Interviewer: The target is a Rieske domain-containing protein from Pirellulaceae: MEENNGTQWIDVASVEDLAEGQAMEVVAQGEVIAIFRNGDQYYALDGLCAHQGGPIAKGSCSTTDKGEPCVTCPWHGWQYELATGIQTINRQPLQRTFPVRENGGRIEVSLG

The starting nanobody, numbered sequentially along its chain, is: EVQLVESGGGLVQAGGSLRLSCVASGITFGYGATAWYRQPPGNERDWVATINGGRTFYADSVKGRFTVSRDNAKNTLYLQMNSLEPEDTATYYCWDNFRQIWGQGTLVTVSS

A model of the two together, with the target as the first chain:
Amino acid sequence: MEENNGTQWIDVASVEDLAEGQAMEVVAQGEVIAIFRNGDQYYALDGLCAHQGGPIAKGSCSTTDKGEPCVTCPWHGWQYELATGIQTINRQPLQRTFPVRENGGRIEVSLG
Amino acid sequence: EVQLVESGGGLVQAGGSLRLSCVASGITFGYGATAWYRQPPGNERDWVATINGGRTFYADSVKGRFTVSRDNAKNTLYLQMNSLEPEDTATYYCWDNFRQIWGQGTLVTVSS
Repeated sequence: MEENNGTQWIDVASVEDLAEGQAMEVVAQGEVIAIFRNGDQYYALDGLCAHQGGPIAKGSCSTTDKGEPCVTCPWHGWQYELATGIQTINRQPLQRTFPVRENGGRIEVSLG
Repeated sequence: EVQLVESGGGLVQAGGSLRLSCVASGITFGYGATAWYRQPPGNERDWVATINGGRTFYADSVKGRFTVSRDNAKNTLYLQMNSLEPEDTATYYCWDNFRQIWGQGTLVTVSS
């Protein structure tokens, strides 16, 4: 019997395609998604900046003063924490996150 | 229909404890970022805590006093609030980042 609890995992890349501290853009079922690697963790954000649609995966990756991994959109400098989607200045959860996991050397995301 | 319903709010003395619950219907928690926010009377909504992929994140003002958790079997997000202070008085909201939806809120009043 196939277990299906409403989660569909989509294979989008090899872990070998994404180096430590880097980001990459993938497309899954028409959604542009930015995938990040930071330590032994993966993060997935909407690939389009919540501000005006800038390319999040081309943003600068850094760490906030509190040690939270973040990305700064290259268009207007809006910055988001990777784990929460929180915009670092107004502290609102403006950037959508996607479920992401590593499975057998593959990076997988869920769209619902 | 997708809904988030908070409960467990009420009146409590300073130093006391409360446990908030957020039950989801129409979606399943446990895969993306889900969070608690609070809106003090007359103020903006502030981030409290997030759980994402089993990792937890807290605002400085609640670290050590509040614990966020999720029970996948009950499709419920929890916030355990200990050592409550009058400054914790607020309406507490459940947030699902993946689907970008808010709950209706539950009022917590901490009296001195």

Designer: Every structure and effect on binding here comes from computation, not experiment.

Interviewer: The binder's CDR2 Arg55 rests against target Gln41 and hydrogen-bonds to Tyr43. Would I regret ordering R55V?

Designer: No, predicted binding improves, making this candidate the incumbent. Valine only grazes Gln41, while binder Phe98 gains contact with target Arg96. The hydrogen bond seems dispensable, perhaps because immobilizing a flexible arginine is costly.

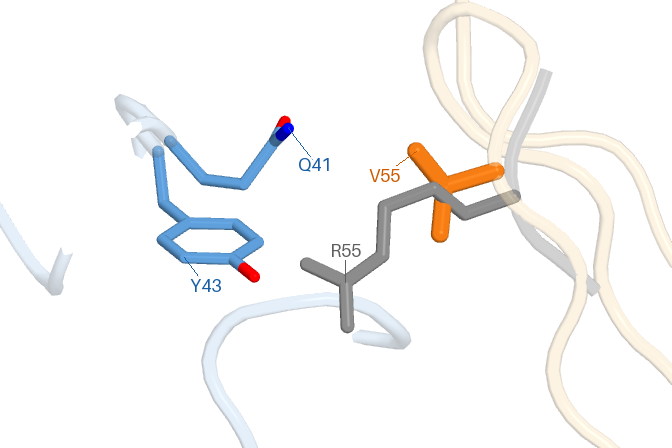
R55V beside target Gln41 and Tyr43, with the old side chain gray, the new one orange and target residues blue. Only one of the repeated predictions is pictured each time, with dashes for its possible hydrogen bonds; the description keeps to bonds found in a majority of the models.

Interviewer: In CDR3, Trp95 lies against target Pro93. Does binding survive W95G?

Designer: No, it is predicted to weaken sharply, and no reliable pose emerges. Glycine probably removes important ring-against-proline packing and loosens the loop.

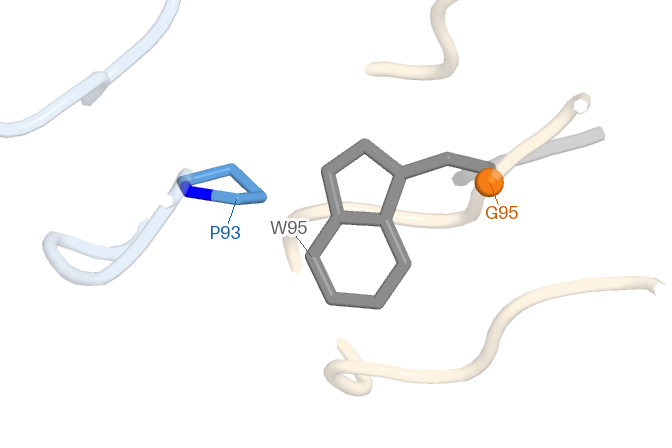
W95G near target Pro93.

Interviewer: The binder's CDR3 Phe98 contacts target Arg96, Phe98, Pro99, Leu111 and Gly112, and its backbone hydrogen-bonds to Arg96. Describe the change in predicted affinity from F98W.

Designer: It falls. Tryptophan reaches target Ser110 and bonds to its backbone, but loses both Arg96 interactions. The larger ring may sit awkwardly here.

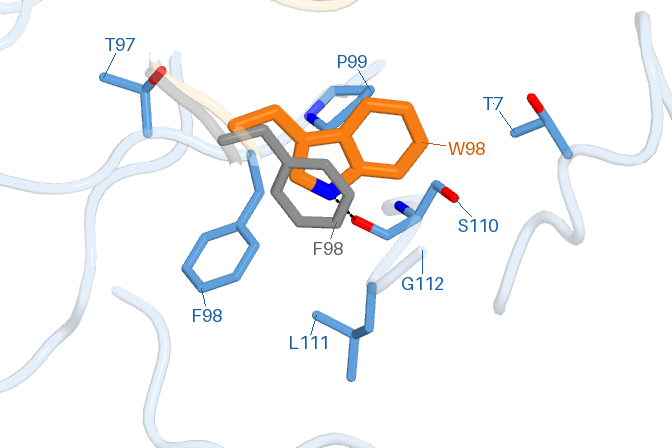
F98W among target Phe98, Pro99, Ser110 and Leu111.

Interviewer: Next door, binder Arg99 just brushes target Gly112. Would I regret F98Y with R99Y?

Designer: Probably; predicted binding gets much worse, with no dependable pose. This candidate alone can't tell us which tyrosine is responsible.

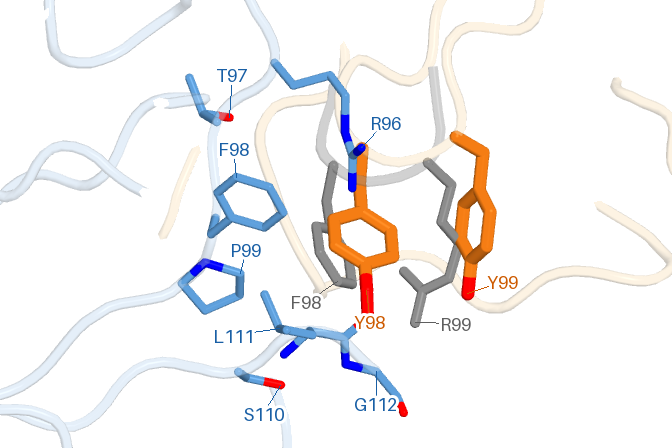
F98Y and R99Y near target Arg96, Phe98 and Gly112.

Interviewer: CDR3 Gln100 leans on target Arg96. Does binding survive Q100R?

Designer: Yes, it improves in the prediction, giving a new incumbent. Arginine contacts target Leu94 and Arg96 and hydrogen-bonds to the Pro93 and Leu94 backbone. Reaching those carbonyls plausibly outweighs some contacts that binder Asn97 loses.

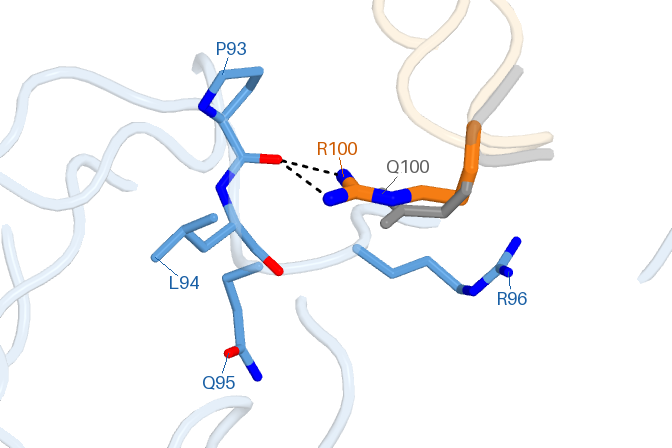
Q100R alongside target Pro93, Leu94 and Arg96.

Interviewer: CDR2 Gly53 has no consistent target contact. How does predicted affinity change with G53N?

Designer: It drops. Asparagine barely reaches target Gln41 and Val100, which explains little. The loop may prefer glycine's backbone freedom.

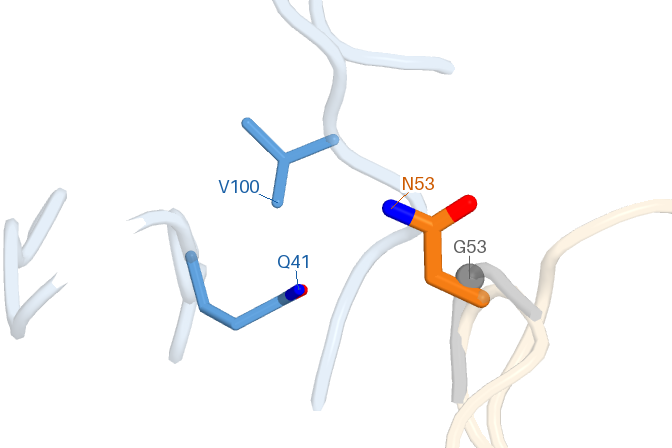
G53N near target Gln41 and Val100.

Interviewer: CDR1 Ala33 lightly touches target Ala83 and Thr97. Is A33L an order I'd regret?

Designer: Probably; modelled binding is far weaker. Leucine presses against target Thr84 and Thr97, and binder Asn97 regains contacts, so added contact can mislead. I suspect the space is too tight.

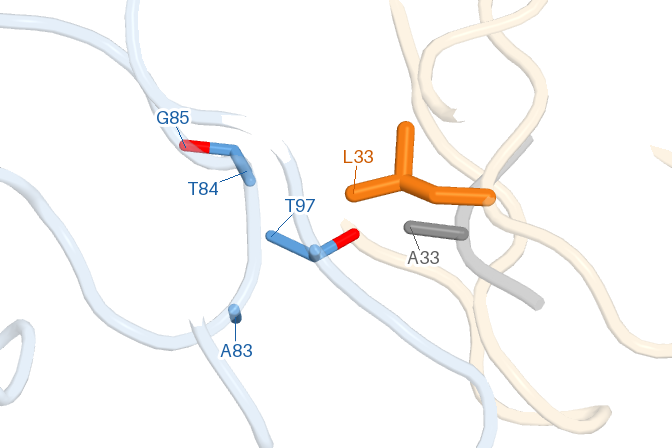
A33L facing target Ala83, Thr84 and Thr97.

Interviewer: CDR1 Tyr31 sits against target Trp9. Does binding survive Y31D together with A33L?

Designer: No, it is predicted to weaken, though less than with A33L alone. Asp31 contacts target Pro99 instead, binder Phe98 loses that proline, and Leu33 again meets Thr84 and Thr97. Aspartate apparently softens the damage, for reasons the contacts leave unclear.

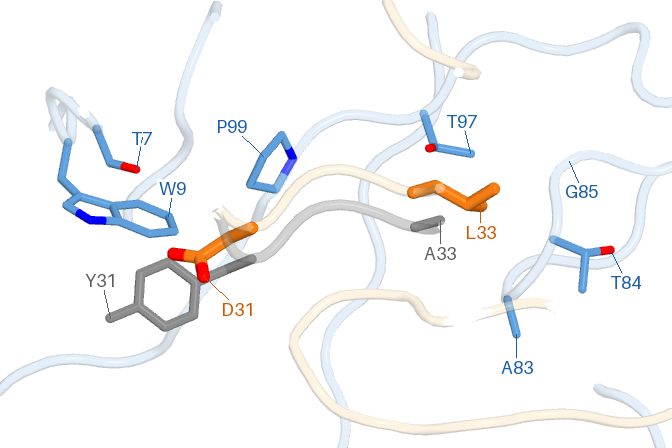
Y31D and A33L near target Trp9, Thr84, Thr97 and Pro99.

Interviewer: The binder's Arg99 only skims target Arg96 and Gly112. Describe the predicted affinity with R99Y alone.

Designer: It falls steeply, and the pose becomes uncertain. This mutation could therefore account for the double tyrosine result, though such faint contacts don't explain why.

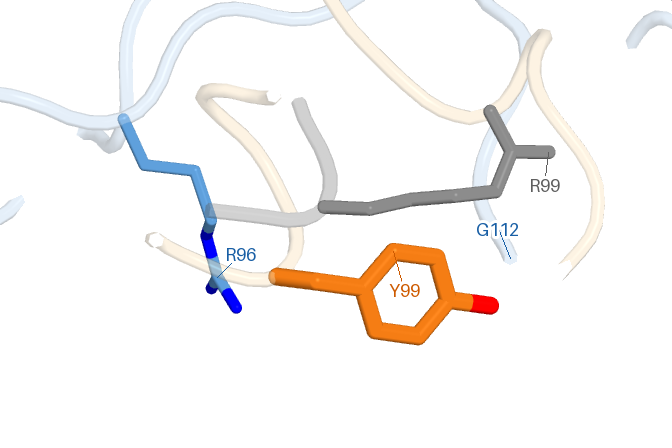
R99Y near target Arg96 and Gly112.

Interviewer: CDR2 Phe57 covers target Ala83. Would I regret F57T?

Designer: Probably; expected binding is much worse. Threonine touches target Glu68 instead, and binder Asn97 recovers contacts. A short, polar side chain likely leaves Ala83 poorly covered.

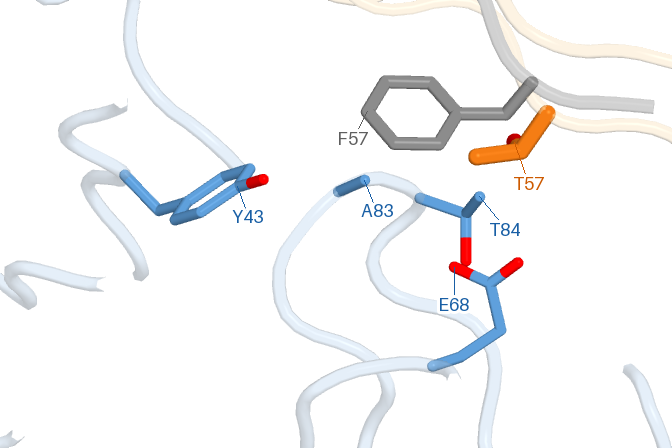
F57T beside target Glu68 and Ala83.

Interviewer: Back to binder Tyr31, against target Trp9. Does binding survive Y31W intact?

Designer: No, the prediction is far weaker. Tryptophan still meets Trp9 and binder Asn97 regains contacts, so the cause isn't evident. Extra bulk may be unwelcome.

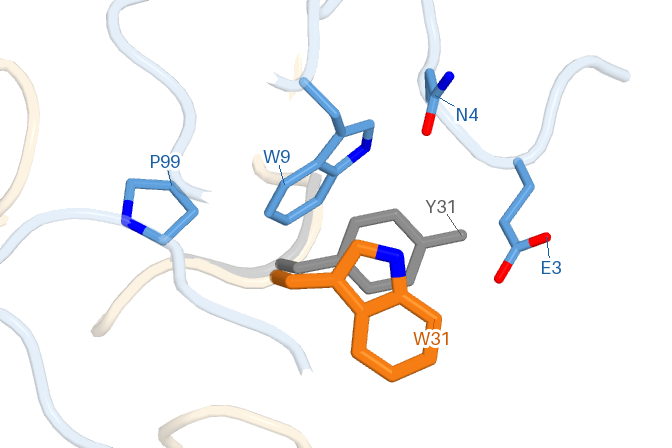
Y31W near target Trp9 and Pro99.

Interviewer: CDR2 Asn52 hydrogen-bonds to the backbone of target Ala83. What does N52S do to predicted affinity?

Designer: It plunges, leaving no trustworthy pose. Serine can form hydrogen bonds too, but may be too short to make this one.

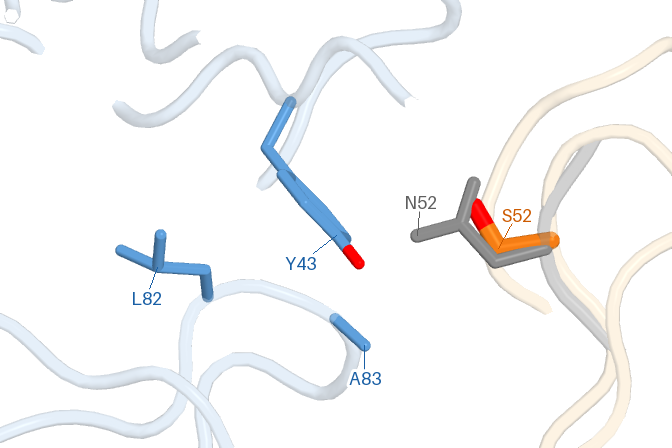
N52S near target Ala83.

Interviewer: Binder Phe57 rests on target Ala83, and binder Phe98 on the patch around target Phe98, with its backbone bonded to Arg96. Would I regret F57L with F98L?

Designer: No, predicted binding improves, and this becomes the incumbent. Leu57 keeps Ala83 covered. Leu98 loses the backbone bond but nestles against target Arg96, Phe98, Pro99 and Leu111. Binder Asn97 gains Arg96 contact and backbone bonds to target Thr84 and Thr97. Smaller hydrophobic groups may let the surfaces settle together, though neither mutation can take sole credit.

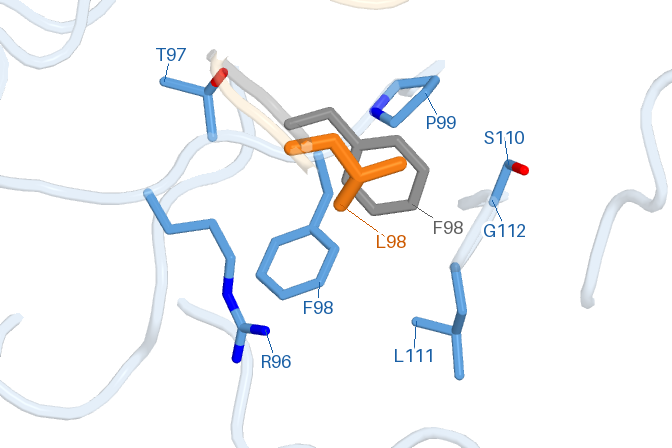
F98L, one of the two mutations, among target Arg96, Phe98, Pro99 and Leu111.

Interviewer: Binder Leu98 now occupies that patch, and Ala33 still grazes target Ala83 and Thr97. Does binding survive A33L with L98Q?

Designer: No, it is predicted to weaken greatly. Leu33 meets target Thr84, while Gln98 touches target Phe98 and bonds to the Leu111 backbone. Binder Trp47 and Asn97 lose their hold on Thr84, and Arg100 its bond to Pro93. A33L was already costly alone, so glutamine's share is unknown.

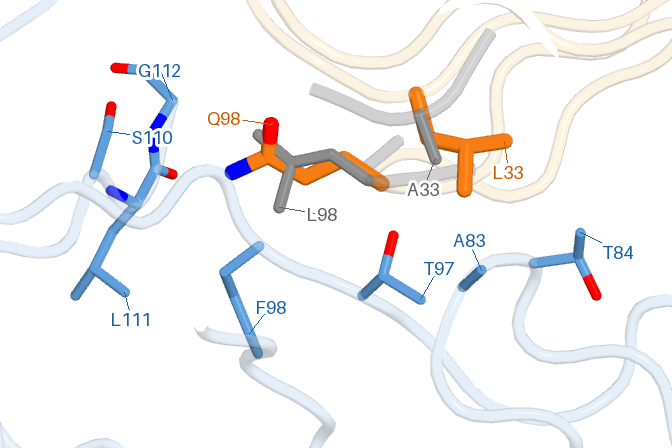
A33L and L98Q near target Thr84, Phe98 and Leu111.

Interviewer: From that same leucine, against target Arg96, Phe98, Pro99 and Leu111, describe the change in predicted affinity with L98W.

Designer: A large fall. Tryptophan extends to target Ser110 and Gly112 but leaves Arg96. Binder Asn97 loses its recent gains, and Arg100 sits near the like-charged target Arg96. The big ring probably displaces CDR3.

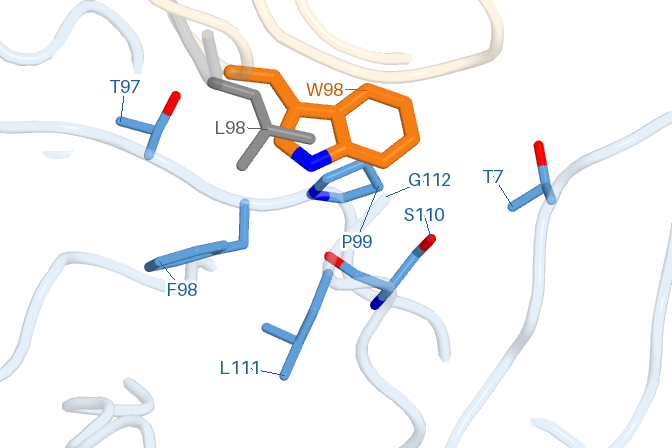
L98W among target Phe98, Pro99, Ser110 and Gly112.

Interviewer: Binder Tyr31 now hydrogen-bonds to target Asn5 besides touching Trp9. CDR3 Asn97 contacts target Arg96 and Thr97, bonding to the Thr97 side chain and the backbones of Thr84, Gln95 and Thr97. Would I regret Y31F with N97V?

Designer: Probably; predicted binding is far worse, without a credible pose. Both mutations remove hydrogen-bonding groups. I suspect losing the asparagine's network matters more, but this candidate can't separate them.

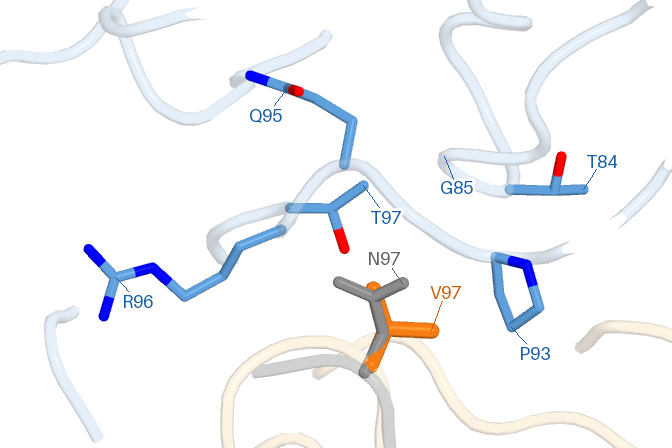
N97V laid onto the incumbent's pose, near target Thr84, Gln95 and Thr97.

Interviewer: Which design comes out best?

Designer: The one carrying R55V, Q100R, F57L and F98L, with a confident modelled interface and far better predicted binding than the start: EVQLVESGGGLVQAGGSLRLSCVASGITFGYGATAWYRQPPGNERDWVATINGGVTLYADSVKGRFTVSRDNAKNTLYLQMNSLEPEDTATYYCWDNLRRIWGQGTLVTVSS

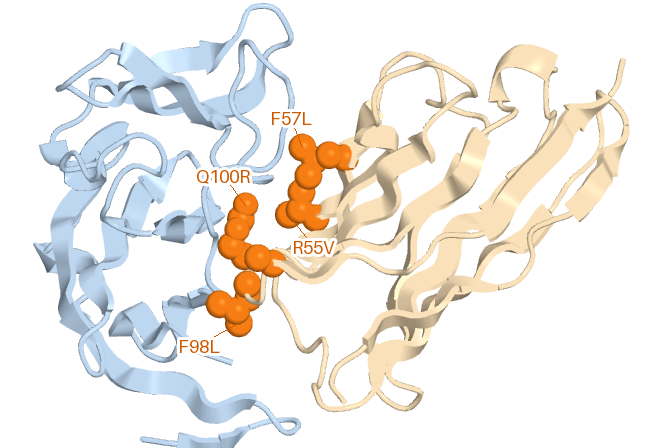
The final complex, with the target pale blue, the binder pale orange and side chains that differ from the start as orange spheres.

Interviewer: What does this target want from a binder?

Designer: The predictions favor hydrophobic cover combined with hydrogen bonds to the target's loop backbone. Binder Trp95 lies against target Pro93, joined by the unmutated framework residues Tyr37 and Trp102. Binder Asn52, Asn97 and Arg100 supply polar groups that reach the backbone at target Ala83, Thr84 and the stretch from Pro93 to Thr97. Also in the framework, and untested, Trp47 covers target Thr84 and Ile86, and Asp60 pairs with target Lys66.

Moderate hydrophobic side chains are favored at binder positions 55, 57 and 98: valine by target Gln41, and the two leucines, as a pair, over Ala83 and the Phe98 patch. The predictions also favor keeping binder Ala33 and Gly53 small and retaining Arg99, despite their sparse contacts. They argue against tryptophan at 31 or 98, threonine at 57, and shortening Trp95 or Asn52.